# Minibinder design against Pseudomonas EscE/YscE/SsaE

The target is an EscE/YscE/SsaE family type III secretion system needle protein co-chaperone from Pseudomonas.

Target sequence: MMTALEQRLRREGAGYHTQLCNRLEQAQNDCKRRLQQGANPTQYQQWQQEAQAIDAALSILNTLKGAL

Starting binder sequence: SEILKLLAEIHIVLMKAIPGSSSELVKKMMKLGTKLYKVLKALIKNESEESEELKEIEKRIDKAFKKGKKSAEKILKENQ

The predicted pose of the binder on its target:
């Protein structure tokens, strides 16, 4: 099954890749701001996990840059 | 919830890209894919509101990870 994301990456290449990275970086910055504002232990764990997921996704997109 | 869907789609694309990749690249892909998979499962589990969308997302990443892992194991074993 080919996702809309996979289809666009194959069709639009570097332009869509940059767009995704910018979107993920914006989400990462929003997440970091939430952590800086103070969080209870549960929120801190959830937001830290979200930040870790976004970081991994950025690494994945960079790894896929030539492979698609 | 929108970001969670995007992260899941990226994971699925990574797992689907494993066939045909070099063994060196597959090692890196599996490290990143496993890391993202574990965090996605935790984020979905921590969601206080279960929805049909979250159930579908979890099913899709479970299937993609299982298939990608099987492909990766074959590639790495054959290149020893």
């Amino acid at each position: 099954m080919m996702t809309a994301l996979e289809q666009r990456l194959r069709r639009e290449g570097a332009g869509y890749h940059t767009q995704l990275c910018n979107r993920l970086e914006q989400a990462q910055n929003d997440c970091k701001r939430r952590l800086q504002q103070g969080a209870n232990p549960t929120q801190y764990q959830q937001w830290q996990q979200e930040a870790q997921a976004i970081d991994a996704a950025l690494s994945i997109l960079n790894t896929l840059k030539g492979a698609l | 919830s929108e970001i969670l869907k995007l992260l899941a789609e990226i994971h699925i694309v990574l797992m689907k890209a494993i066939p045909g990749s070099s063994s060196e690249l597959v090692k890196k892909m599996m490290k990143l894919g496993t890391k993202l998979y574990k965090v996605l499962k935790a984020l979905i589990k921590n969601e206080s509101e279960e929805s049909e969308e979250l159930k579908e997302i979890e099913k899709r990443i479970d299937k993609a990870f299982k298939k990608g892992k099987k492909s990766a194991e074959k590639i790495l074993k054959e290149n020893q």

All structures and binding outcomes here are computed predictions, not measurements.

## Helix 1 and the target's N-terminus

As far as predicted binding goes, alanine in place of the starting binder's Val13 is detrimental. Valine, on helix 1, rests against the target's Leu5 and Glu6, while alanine reaches only Glu6. The binder's Glu9 also loses touch with target Leu5, and its Lys16 loses a salt bridge to target Glu6, suggesting that valine helps seat this patch in the starting sequence, which remains the working design.

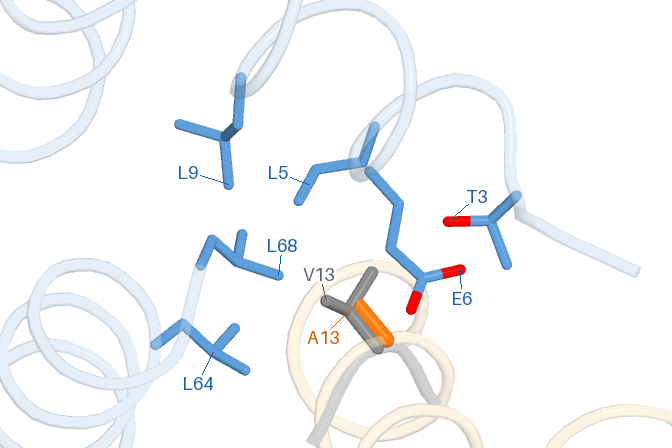
Alanine in place of Val13 near target Leu5, Glu6 and Leu64, with the old side chain gray, the new one orange and target residues blue. Here and below, any dashes link polar atoms that lie close in one sampled model; the description keeps to bonds found in a majority of the models.

Looking at asparagine in place of the binder's Lys16, the computed binding verdict is favorable. Both side chains hydrogen-bond to the backbone of target Met1, but asparagine gives up the salt bridge to target Glu6. The contacts do not explain the gain, though a shorter side chain may cost less to hold still. Asn16 joins the working design.

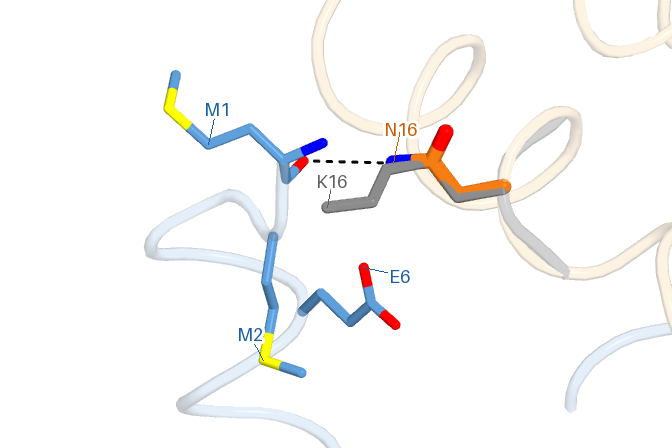
Asparagine in place of Lys16, beside target Met1, Met2 and Glu6.

Owing to tyrosine in place of the binder's Glu9, the modelled complex weakens greatly. Glutamate lies against target Leu5, whereas tyrosine touches target Ala4 and Leu5 and hydrogen-bonds to their backbone. These added contacts do not account for the loss; perhaps the bulky ring forces the target's N-terminus into an awkward position. Glu9 stays.

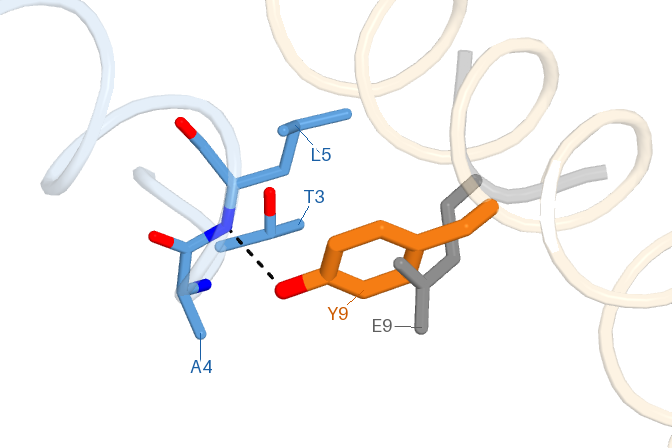
Tyrosine in place of Glu9, beside target Thr3, Ala4 and Leu5.

Per the predictions, isoleucine in place of the binder's Val13 appears to compromise binding. It meets target Leu5 and Glu6 just as valine does, so the contacts offer no clear cause. The site may have little room for an extra carbon. Valine is kept.

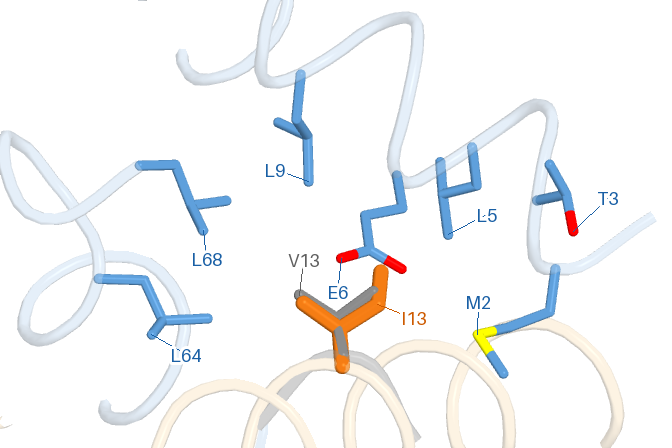
Isoleucine in place of Val13, among target Leu5, Glu6, Leu9 and Leu64.

## Helix 2 and binder position 13

Lysine in place of Val39 yields a binder predicted to grip the target about as firmly as the working design. Valine, on helix 2, nestles against target Gln49 and Ala53. Lysine keeps the Ala53 contact, runs alongside target Gln52 and hydrogen-bonds to both glutamines. Those bonds may only just repay the cost of ordering a flexible side chain and stripping water from it. Val39 stays.

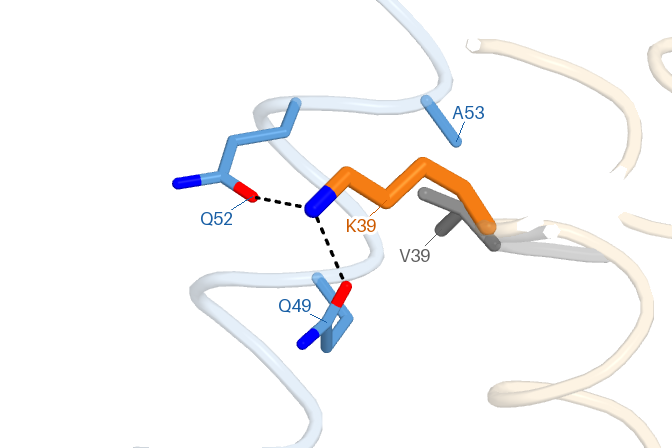
Lysine in place of Val39, facing target Gln49, Gln52 and Ala53.

When lysine in place of Val13 is introduced into the working design, predicted binding is severely weakened. Lysine still touches target Leu5 but no longer target Glu6, and a new contact between binder Leu25 and target Ala67 does not compensate. A long, charged side chain is probably a poor fit among the target leucines around this helix 1 position. The change is dropped.

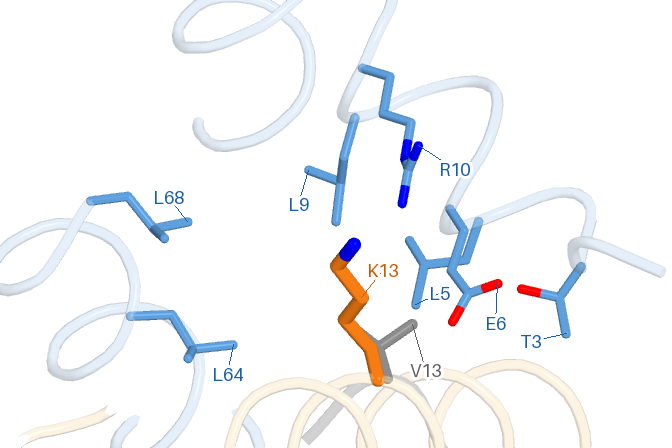
Lysine in place of Val13, among target Leu5, Glu6, Arg10 and Leu64.

For binding to the target, glutamate in place of the binder's Asn46 is predicted to be detrimental. Asparagine hydrogen-bonds to target Gln49, while glutamate only grazes target Gln46. The likely cost is a bond lost with almost nothing to replace it. Asn46 stays.

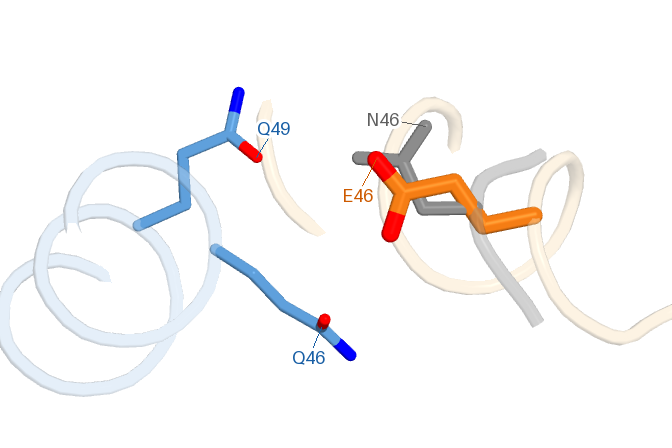
Glutamate in place of Asn46, near target Gln46 and Gln49.

With glutamine in place of the binder's Leu32, the computed verdict is favorable. Leucine leans on target Ser59 and Ile60. Glutamine preserves the Ile60 contact and adds hydrogen bonds to target Thr63 and the backbone of Ser59. This partly polar surface seems to suit a side chain with a carbon stem and a hydrogen-bonding tip. The working design now carries Asn16 and Gln32.

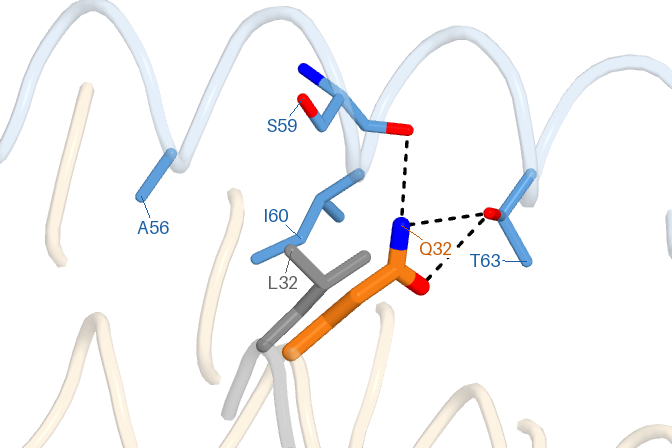
Glutamine in place of Leu32, facing target Ser59, Ile60 and Thr63.

With lysine in place of Val39 in this updated binder, the modelled complex holds about as well as before. Lysine trades valine's contact with target Gln49 for contact and a hydrogen bond with target Gln52, and still touches target Ala53. The exchange again looks even, and Val39 is retained.

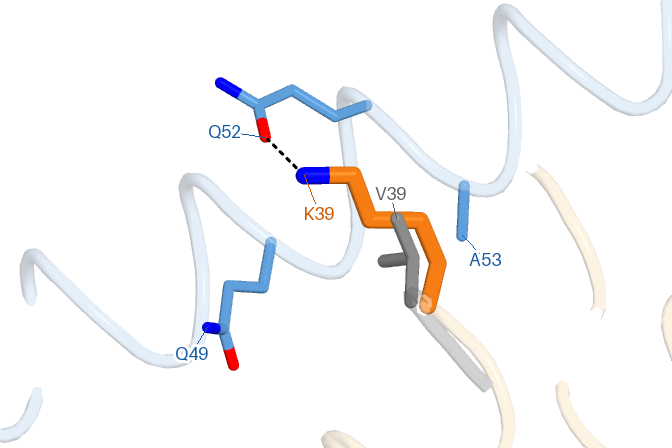
Lysine in place of Val39, beside target Gln49, Gln52 and Ala53.

According to the predictions, alanine in place of the binder's Val13 now appears neutral. In this working design valine touches target Glu6 and Leu64. Alanine keeps only Glu6, and binder Leu14 also parts from target Leu64. Unlike the earlier alanine design, this one loses no contact with target Leu5 and has no Lys16 salt bridge to lose, which may explain why the same change fares differently. Val13 stays.

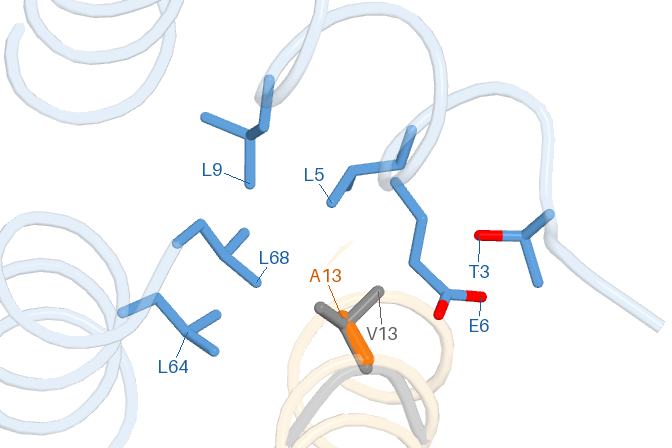
Alanine in place of Val13, among target Leu5, Glu6, Leu64 and Leu68.

Phenylalanine in place of Asn46 gives a binder expected to hold the target about as firmly as the working design. The hydrogen bond to target Gln49 goes, but the ring settles against target Thr42, Gln45 and Gln46. This packing plausibly makes up for the missing bond, as glutamate's glancing contact could not. Asn46 is kept.

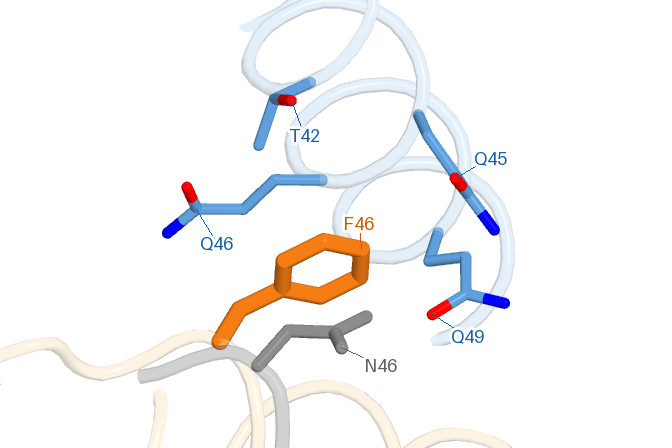
Phenylalanine in place of Asn46, near target Thr42, Gln45, Gln46 and Gln49.

## The early turns of helix 1

When tyrosine in place of Glu9 is introduced into the current working design, computed binding is again greatly weakened. Tyrosine touches target Leu5, as glutamate does, and hydrogen-bonds to the backbone of target Ala4 and Leu5. The contacts leave the penalty unexplained, but its recurrence points to the ring's bulk or the loss of negative charge. Glu9 stays.

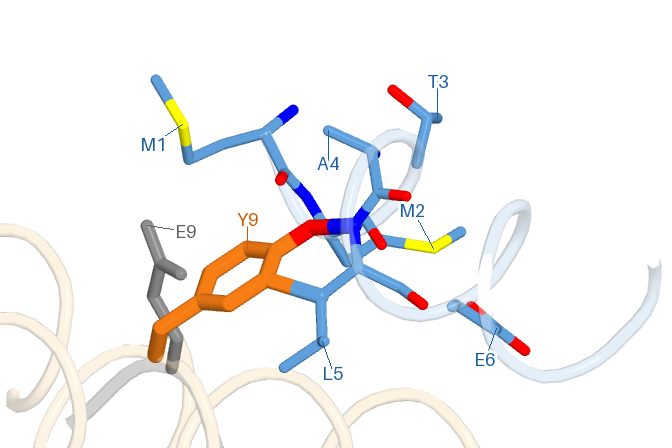
Tyrosine in place of Glu9, alongside target residues Met1 through Glu6.

As far as predicted binding goes, tyrosine in place of the binder's Leu6 is detrimental. Leucine fits against target Arg23 and Leu24. Tyrosine touches target Leu20 and Arg23, while binder Ile3 picks up the contact with Leu24. A compact aliphatic side chain probably matches this largely nonpolar surface better than a rigid ring with a hydroxyl. Leu6 is retained.

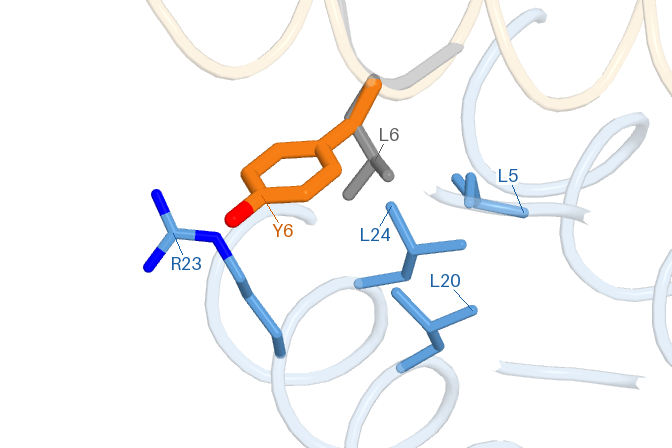
Tyrosine in place of Leu6, near target Leu20, Arg23 and Leu24.

## The turn between the binder's helices and the target's C-terminal stretch

Looking at lysine in place of the binder's Glu24, the computed binding verdict is neutral. Neither side chain makes lasting contact with the target from this helix 2 position, which is presumably why reversing the charge matters so little. Glu24 stays.

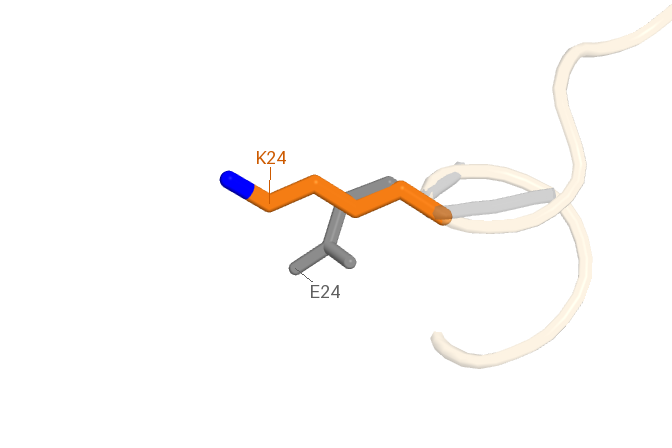
Lysine in place of Glu24, with no target residue near enough to be shown.

With leucine in place of the binder's Ala17 and isoleucine in place of its Leu25, the modelled complex stays about as stable as before. Alanine only brushes target Leu64 and Leu68, whereas Leu17 sits against Leu68. Position 25 loses its faint contact with target Thr63 and Ala67, and binder Leu6 gains contact with target Leu20. The changes may offset each other or may each matter little. Neither is carried forward.

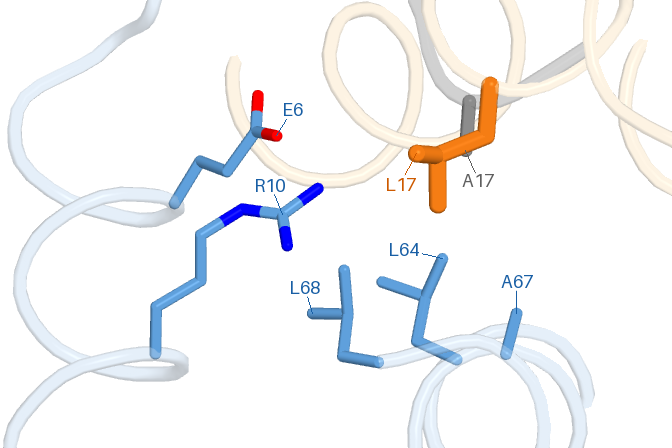
Leucine in place of Ala17, near target Leu64, Ala67 and Leu68.

Per the predictions, lysine in place of the binder's Gln32 appears to be neutral. Lysine reproduces glutamine's contact with target Ile60 and its hydrogen bonds to target Thr63 and the Ser59 backbone. It also rests on that serine and bonds to its side chain, with no evident benefit. Either long polar residue seems to meet the site's needs, and Gln32 remains.

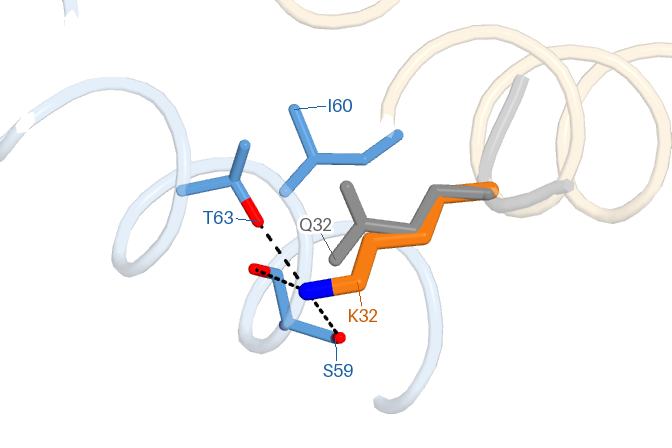
Lysine in place of Gln32, facing target Ser59, Ile60 and Thr63.

Proline in place of Ala17 yields a binder predicted to grip the target far less firmly than the working design. Alanine lightly touches target Leu64 and Leu68, but with proline the binder cannot be placed reliably, so there are no new contacts to interpret. Proline lacks a backbone amide hydrogen and restricts the chain's angles, so it may distort the end of helix 1. The change is dropped.

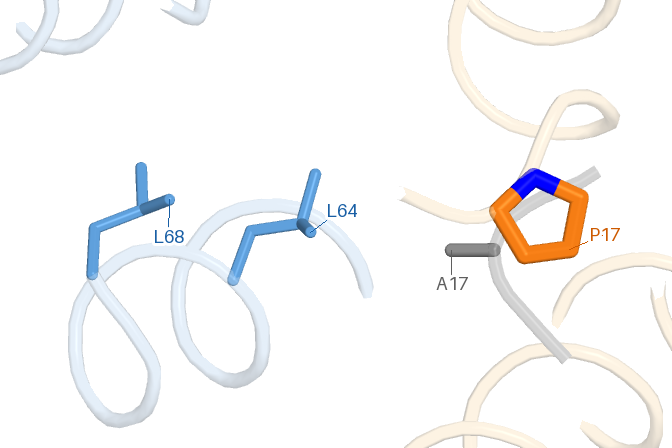
Proline in place of Ala17, near target Leu64 and Leu68.

## The target helix from Gln49 to Ala57

When serine in place of Leu43 is introduced into the working design, modelled binding is weakened. Leucine lies across target Gln49 and Glu50, while serine scarcely reaches Gln49. Even polar residues offer carbon stems for packing, and serine is probably too short to use them. Leu43 stays.

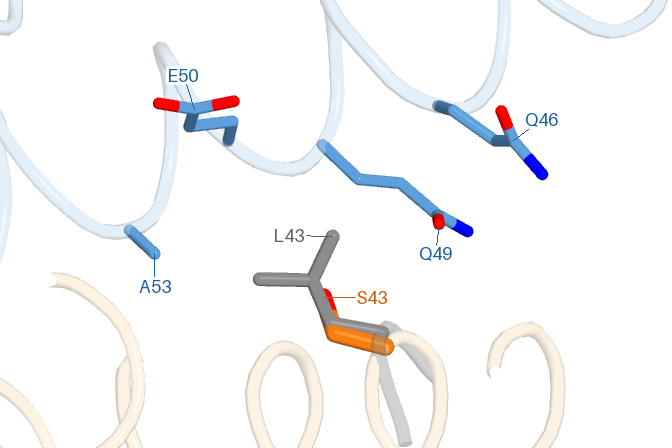
Serine in place of Leu43, near target Gln49, Glu50 and Ala53.

As far as predicted binding goes, methionine in place of the binder's Leu7 together with glutamine in place of its Ala17 is beneficial. Methionine keeps leucine's contacts with target Ala53 and Ile54 and extends to target Ala57, which binder Ile10 no longer touches. Where alanine made only faint contact, glutamine rests on target Leu68 and hydrogen-bonds to target Glu6 and Arg10. Binder Leu6 also gains contact with target Leu20, and binder Met29 with target Thr63.

Flexible methionine may fill the nonpolar surface better, and glutamine's amide, both a donor and an acceptor, suits a neighboring acid and base. Neither change is tested alone, so the credit belongs to the pair. Both are kept.

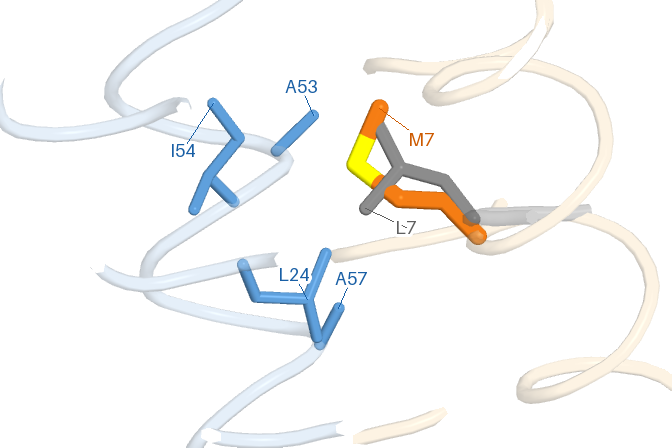
Methionine in place of Leu7, facing target Leu24, Ala53, Ile54 and Ala57.

## The interface as a whole

The best design overall carries Met7, Asn16, Gln17 and Gln32. It is predicted to bind far better than the starting binder, with a confidently modelled interface.

Final binder sequence: SEILKLMAEIHIVLMNQIPGSSSELVKKMMKQGTKLYKVLKALIKNESEESEELKEIEKRIDKAFKKGKKSAEKILKENQ

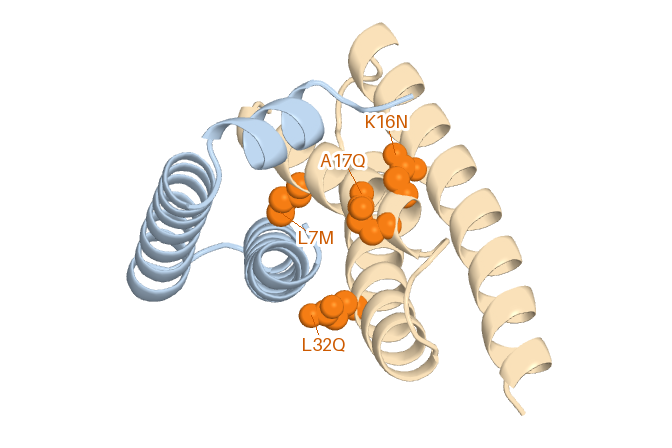
The whole final complex, with the target pale blue, the binder pale orange and side chains that differ from the start as orange spheres.

The predictions favor a nonpolar core built from both contacting binder helices. On helix 1, Ile3, Leu6, Met7, Ile10 and Leu14 cover a target surface that includes Leu24, Ile54, Ile60 and Leu64. On helix 2, Leu36, Val39 and Leu43 follow the target from Ile60 back to Gln49. For binder positions 3, 10, 14 and 36, the evidence is modelled contact alone.

Around that core, the predictions favor hydrogen-bonding side chains on the binder: glutamine or lysine at 32 for target Ser59 and Thr63, and glutamine at 17, in company with Met7, for target Glu6 and Arg10. Asparagine is preferred to lysine at binder position 16, although it makes no steady contact in the final complex. Binder position 46 accepts either a bonding asparagine or a packing phenylalanine, and positions 24 and 39 tolerate lysine. Valine is the most dependable residue tried at 13, where alanine's effect depends on the surrounding sequence.

For predicted affinity, the binder residues to avoid are tyrosine at 9, lysine at 13 and proline at 17 above all, followed by tyrosine at 6, isoleucine at 13, serine at 43 and glutamate at 46.